Student: The target is a YqcC-like domain-containing protein from Enterobacterales: MTPLLLQRLEQLETLLRDHHHWQETPPSASALASSQPFCLDTLEPLEWLQWVLIPRMRALIAAQQPLPQNFAIAPYFEVALTAATPGHAPILHSLTQLDALFMDDPA

The starting nanobody, numbered sequentially along its chain, is: QVQLVETGGGLVQPGGSLRLSCTASGFLSDDDYMNWVRQAPGKGLEWLSRIDVDDGDTKYADSVKGRFTISRDNAKNTLYLQMNSLQPDDTAVYFCARAEYDEEIKQDIIYSWGQGTQVTVSS

Modelled complex:
């Protein structure tokens, strides 16, 4: 799990950089503290990936803390990203691969 | 897995009302929040309201407070959004969505969406 998870996070970061979504300046602390799902009111979808998901996952791995169970985020991005978003197809595919690491049972 | 299906969208005149329904085809956990979210043409997603599956506690975005009412029929496993005093800027695709707080990520995660239902408010 952990080596493959690190690879999926690196792949996702590379896609965000290659398609010019990776930002140099972080959002405000209040934006990151949003109480809404995915920080919908304060962050764009790909900002949430860069500033919330990727750093949190990497921190969990580095601290050898438990990883999420029954985790899936690709459905949000299927709704939130459009065909006009640069790199949307490979980004969605990468998110589906990330979600697949956390799948226990098909319904 | 839970599947969500929205119905009740359509064309309505300004000042009108609609009630949206969302039927869940599976168990909802007591840890779940059910949400309504909309996306206006060319805009991002806007969260509107949520209801706690466990205790029925509700919350609303300021933009819809007083006009929209979220409710749930547990026996029918159905979520509702009553929308009153509709205006043209309420035109959007409306989604119901299932969320749960993930303790490891420390975020509410939407992990199931319906296909959405179109609401158009036009004279």
């Amino acid at each position: 799990m952990t080596p493959l998870l690190l690879q999926r996070l690196e792949q996702l970061e590379t896609l965000l950089r290659d398609h010019h979504h990776w930002q140099e300046t972080p959002p405000s602390a209040s934006a990151l503290a949003s109480s809404q799902p995915f920080c919908l009111d304060t962050l764009e979808p790909l900002e949430w990936l860069q500033w919330v998901l990727i750093p949190r996952m990497r921190a969990l791995i580095a601290a050898q803390q438990p990883l999420p169970q029954n985790f899936a985020i690709a459905p949000y991005f299927e709704v939130a990203l459009t065909a006009a978003t640069p790199g949307h197809a490979p980004i969605l595919h990468s998110l589906t691969q990330l979600d697949a690491l956390f799948m226990d049972d098909p319904a | 897995q839970v599947q969500l299906v929205e119905t009740g969208g359509g064309l309505v005149q300004p000042g009108g009302s609609l009630r949206l329904s969302c039927t869940a085809s599976g168990f909802l956990s007591d840890d779940d929040y059910m949400n309504w979210v909309r996306q206006a043409p060319g805009k991002g997603l806007e969260w509107l309201s949520r209801i706690d599956v466990d205790d029925g506690d509700t919350k609303y975005a300021d933009s819809v407070k007083g006009r929209f009412t979220i409710s749930r029929d547990n026996a029918k496993n159905t979520l509702y959004l009553q929308m009153n005093s509709l205006q043209p800027d309420d035109t959007a695709v409306y989604f119901c969505a299932r969320a749960e707080y993930d303790e490891e990520i420390k975020q509410d995660i939407i992990y199931s969406w319906g296909q959405g239902t179109q609401v158009t408010v036009s004279s």

All structures and effects on binding here are computed predictions, not laboratory measurements.

What do D108V and Y111S, in the binder's CDR3 loop, do?

Tutor: This variant is predicted to bind more tightly and becomes the baseline. Like the aspartate, V108 rests on target P37, but it adds a hydrogen bond between its backbone and that of target F38. Y111 only grazed target A72 and P75, and S111 makes no lasting contact here. Valine may suit the nonpolar proline better, though neither change can be credited alone.

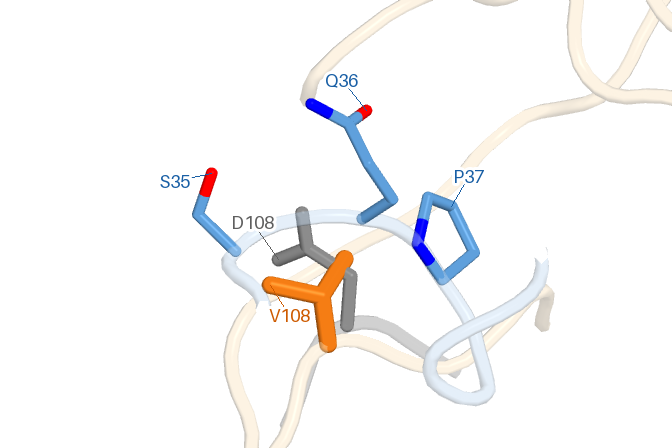
D108V beside target S35, Q36 and P37, with the old side chain gray, the new one orange and target residues blue. Only one of the repeated predictions is pictured each time, with dashes for its possible hydrogen bonds; the discussion ignores those that don't recur across predictions.

Student: What about E100R with E104Y, also in CDR3?

Tutor: The pair is predicted to bind more tightly, so both changes carry forward. Y104 keeps the glutamate's contacts with target P66, L67 and P68 and adds L60, a nonpolar patch that plausibly prefers a ring to a charge. Backbone hydrogen bonding to target R56 moves from binder position 104 to I105 and K106. Position 100, previously without steady contact, just brushes target N70.

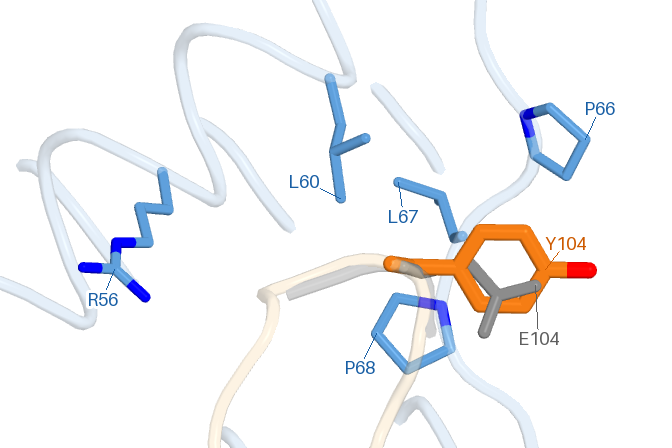
E104Y with target R56, L60, P66, L67 and P68.

Student: And I110L, further along the loop?

Tutor: It is predicted to bind much more tightly, giving a new baseline. Both side chains lie against target P37 and F38, so the contacts don't explain the gain. Leucine branches farther from the backbone and may simply fit better.

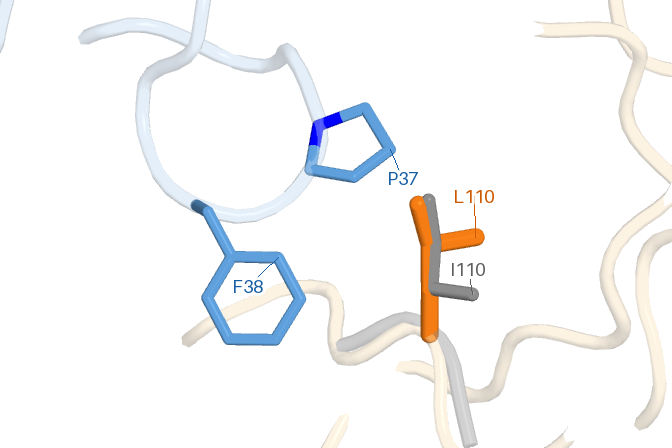
I110L with target P37 and F38.

Student: How do Q107L and V108Y fare?

Tutor: Together they are predicted to bind much more weakly, and the baseline stays. L107 still touches target W48 and V52 and adds R56, but cannot make glutamine's hydrogen bond to W48. Y108 remains on target P37 without the backbone bond to F38. Losing these bonds probably outweighs the added packing.

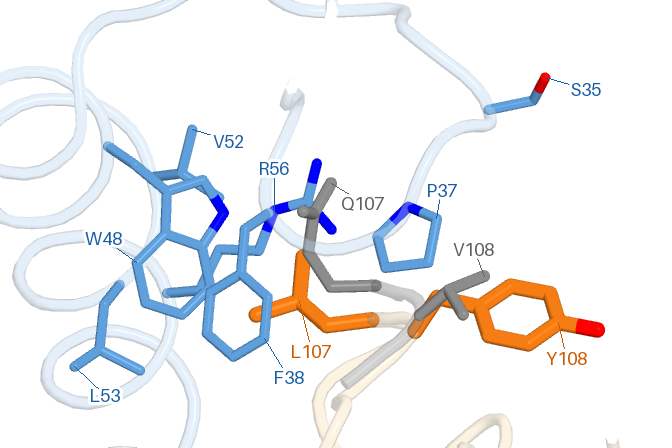
Q107L and V108Y with target P37, F38, W48, V52 and R56.

Student: What happens with S111P?

Tutor: Much weaker binding is predicted, so serine stays. In the baseline, S111 sits against target A72, whereas proline meets F38 and W48. Binder Y104 also loses target L60, and binder I109 loses target I73, suggesting that proline's rigid backbone disturbs the loop.

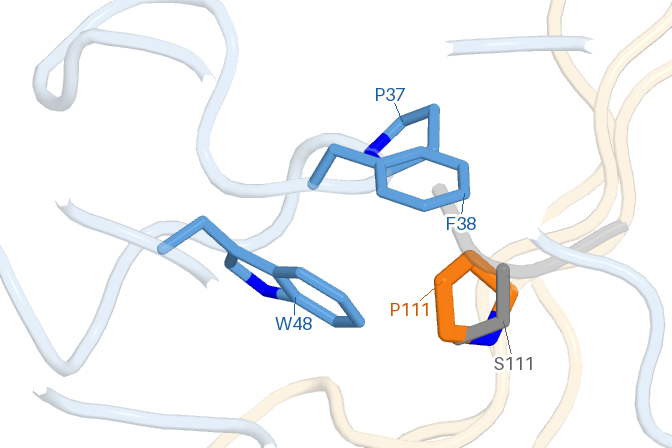
S111P with target P37, F38 and W48, the old binder overlaid on the new pose.

Student: Suppose the changes are Y104M and V108N?

Tutor: That variant is predicted to bind much more weakly and is dropped. Methionine holds target P66, L67 and P68 but lacks tyrosine's contact with L60. N108 keeps valine's contacts and adds a hydrogen bond to the backbone of target S35, while binder framework residue W47 trades target P37 for L40. Either change could be responsible.

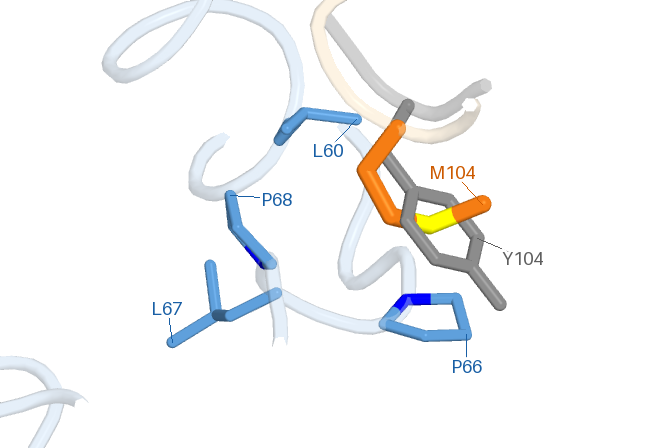
Y104M with target L60, P66, L67 and P68.

Student: What about V108T with L110F?

Tutor: It is predicted to bind more weakly, so neither is kept. Threonine reproduces valine's contacts, and F110 extends beyond target P37 and F38 to L40 and Y76. However, binder W47 loses target P37, and binder Y104 loses target L60. The larger ring may displace its neighbours.

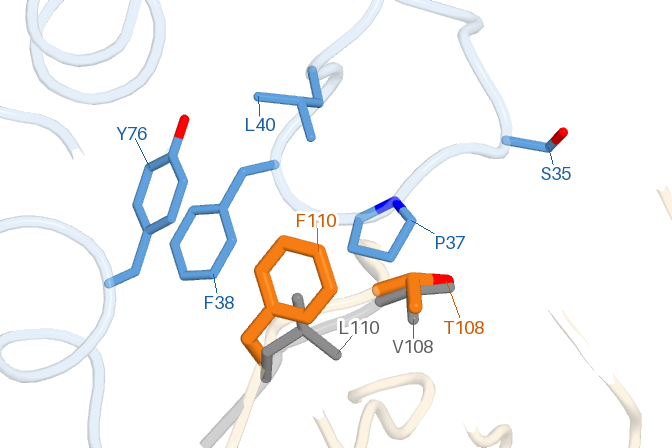
V108T and L110F with target P37, F38, L40 and Y76.

Student: And V108L with I109L?

Tutor: The prediction is weaker binding, leaving the baseline in place. L108 makes the same contacts as valine. L109 retains target F38, W48 and F71 but loses I73, so isoleucine's shape may better match this largely aromatic surface.

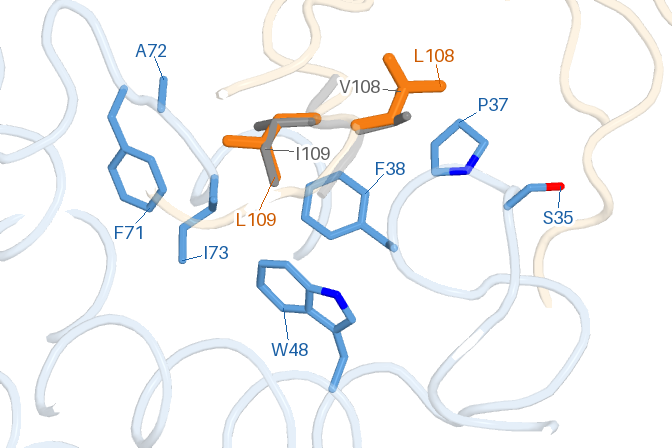
V108L and I109L with target P37, F38, W48, F71 and I73.

Student: What does V108Y do alone?

Tutor: It is predicted to bind more weakly, and valine remains. Tyrosine again touches target P37 but loses the backbone bond to F38, a likely cause. The drop is smaller than with Q107L included, implying that replacing glutamine has its own cost.

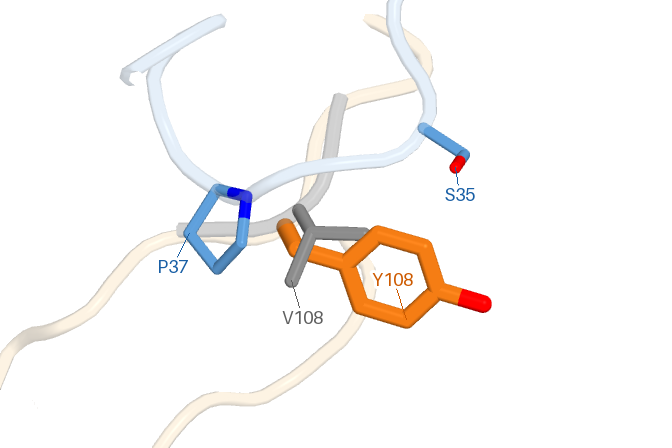
V108Y with target S35 and P37.

Student: How about I105V with L110F?

Tutor: This combination is predicted to bind much more weakly and is set aside. V105 keeps target R56 and F71 and adds W48, but the backbone bond to R56 passes from position 105 to binder Y104, which loses target P66. F110 again reaches target L40 and Y76 as binder W47 leaves target P37.

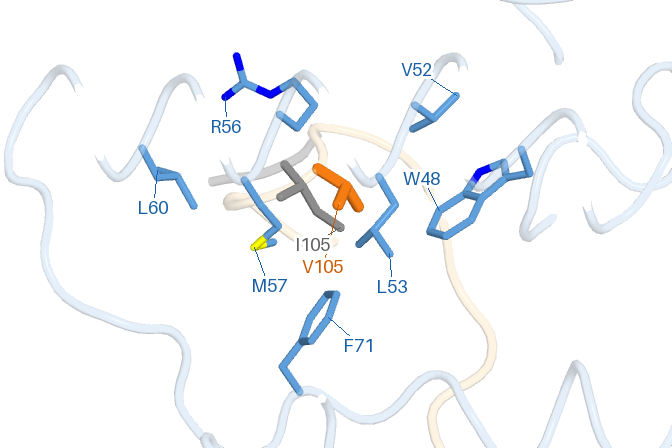
I105V with target W48, R56 and F71 and their neighbours.

Student: What comes of I105W and S111F?

Tutor: They are predicted to bind much more weakly, so the baseline holds. Tryptophan gives up target F71 and spreads across W48, L53, R56, M57, L60 and P68. Meanwhile, binder K106 and Q107 lose their hydrogen bonds to target R56 and W48, respectively. F111 only skims target A72, where serine rested, and P75. The added bulk may unseat the loop.

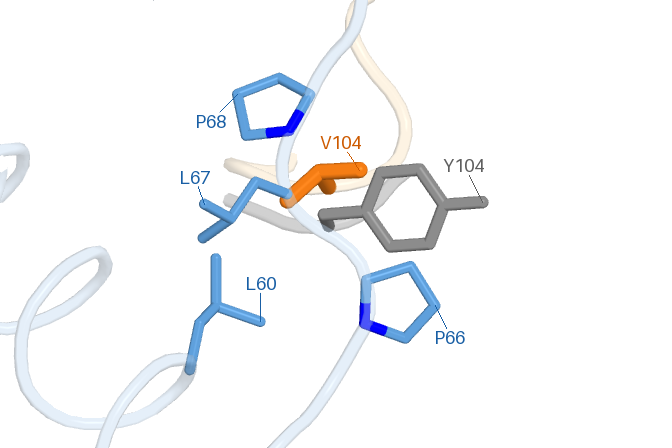
Y104V with target L60, P66, L67 and P68.

Student: And Y104V with V108F?

Tutor: Again, the variant is predicted to bind much more weakly and is discarded. V104 keeps target L60, L67 and P68 but loses P66, perhaps being too short. F108 preserves valine's contacts. Elsewhere, binder D102 leaves target P68, and binder Q107 loses its bond to target W48.

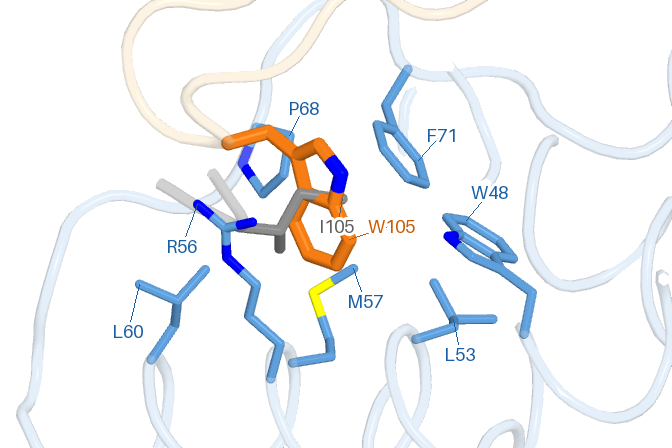
I105W with target W48, L53, R56, M57, L60, P68 and F71.

Student: What does I105L do?

Tutor: It is predicted to bind about as tightly as the baseline, which keeps isoleucine. Leucine preserves the backbone bond to target R56 and the packing against R56 and F71. Its extra contacts with target M57 and P68 bring no evident benefit.

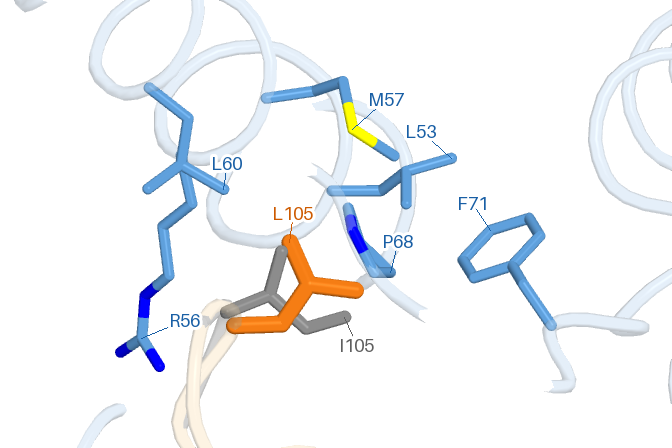
I105L with target R56, M57, P68 and F71.

Student: And Y104Q with V108E?

Tutor: These are predicted to bind more weakly and are not adopted. Both positions keep their target partners, so the contacts offer no explanation. Polar side chains may be less suited to the prolines and leucines they face.

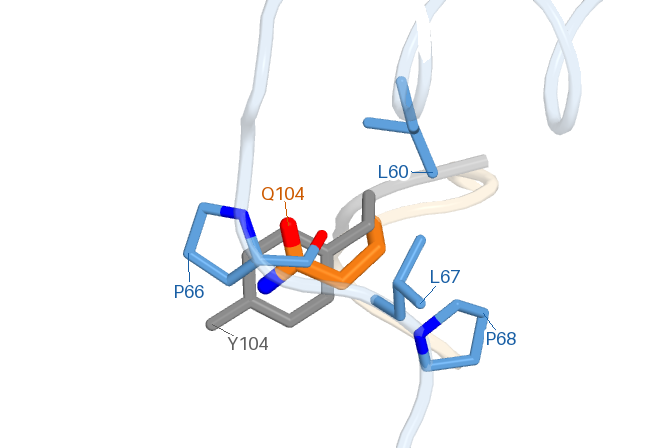
Y104Q with target L60, P66, L67 and P68.

Student: How do I105Y and V108Q compare?

Tutor: Binding is predicted to be much weaker, so the baseline stands. The binder shifts, and Y105 loses target R56 and F71 without finding another steady partner. Q108 hydrogen bonds to target W48 and the backbones of Q36 and F38, which apparently cannot compensate.

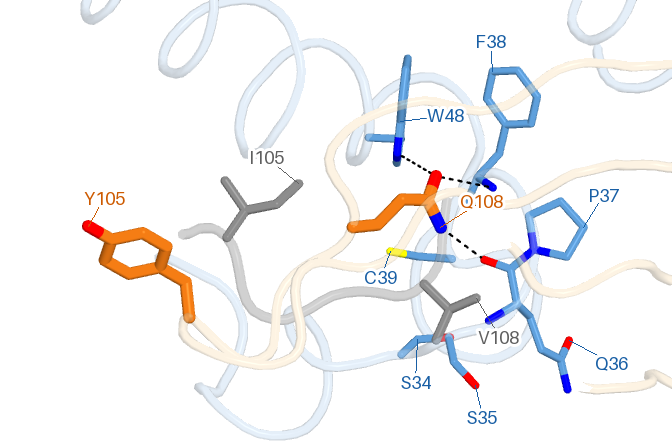
I105Y and V108Q with target Q36, P37, F38, C39 and W48, the old binder overlaid on the new pose.

Student: What about L110F by itself?

Tutor: It is predicted to bind more weakly, so leucine stays. The ring adds target L40 and Y76, but binder W47 loses target P37, as in every variant containing F110, which suggests crowding. By comparison, V108T seems to add little to this penalty, while I105V seems to deepen it.

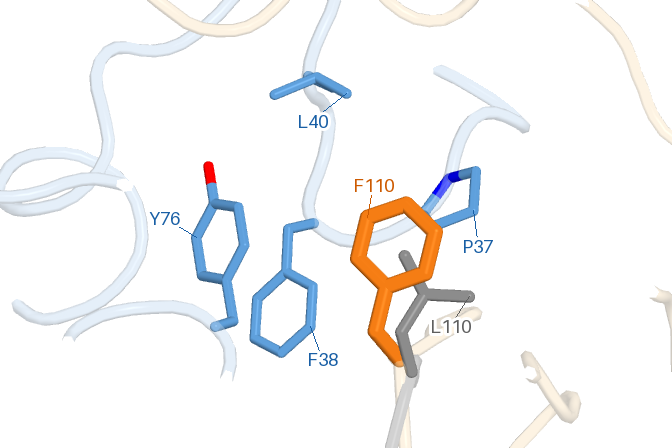
L110F with target P37, F38, L40 and Y76.

Student: And S111W?

Tutor: This variant is predicted to bind much more weakly and is not kept. Serine's contact with target A72 gives way to glancing contacts with N70, A72 and P75, and binder I109 loses target I73. There is probably little room for a large ring here.

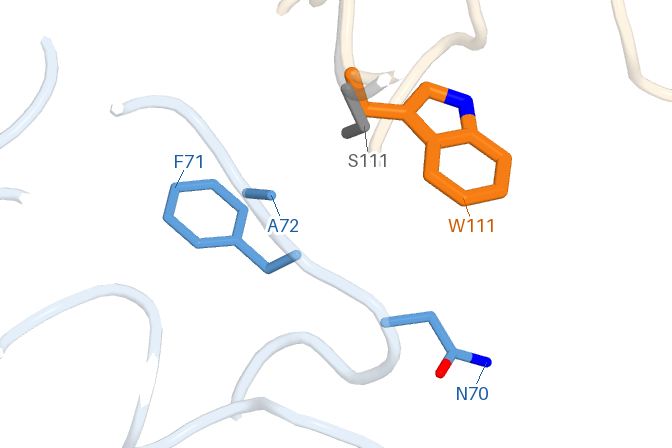
S111W with target N70, F71 and A72.

Student: Which design comes out best overall?

Tutor: The one carrying E100R, E104Y, D108V, I110L and Y111S. It is predicted to bind much more tightly than the start, with a confidently modelled interface: QVQLVETGGGLVQPGGSLRLSCTASGFLSDDDYMNWVRQAPGKGLEWLSRIDVDDGDTKYADSVKGRFTISRDNAKNTLYLQMNSLQPDDTAVYFCARARYDEYIKQVILSSWGQGTQVTVSS

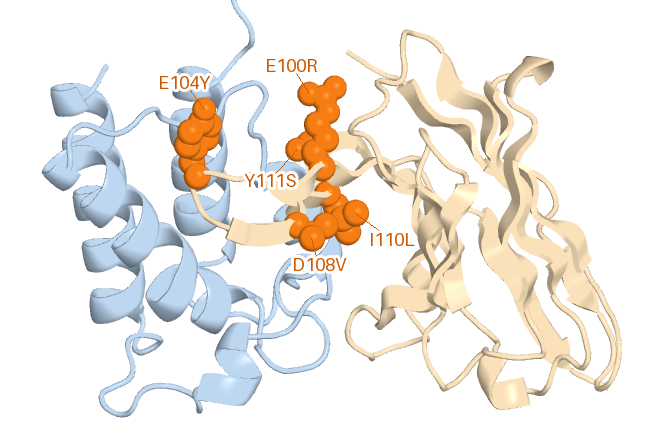
The final complex, with the target pale blue, the binder pale orange and side chains that differ from the start as orange spheres.

Student: What does this target want from a binder?

Tutor: The predictions favor a closely fitting, largely nonpolar CDR3. That means tyrosine at 104 against target L60 and P66 to P68, isoleucine or leucine at 105 beside target R56 and F71, and glutamine at 107 bonding to target W48. Around target P37 and F38, they favor valine at 108 with its backbone bond, isoleucine at 109 and, most clearly, leucine at 110, followed by a small serine at 111.

The binder's framework supports this, with W47 on target Q36 and P37, and L45, F95 and W113 around target V79. The predictions argue against proline or large rings at 111, phenylalanine at 110, tyrosine at 108 and probably aromatics at 105. Extra contacts tend not to pay when they cost existing packing or hydrogen bonds.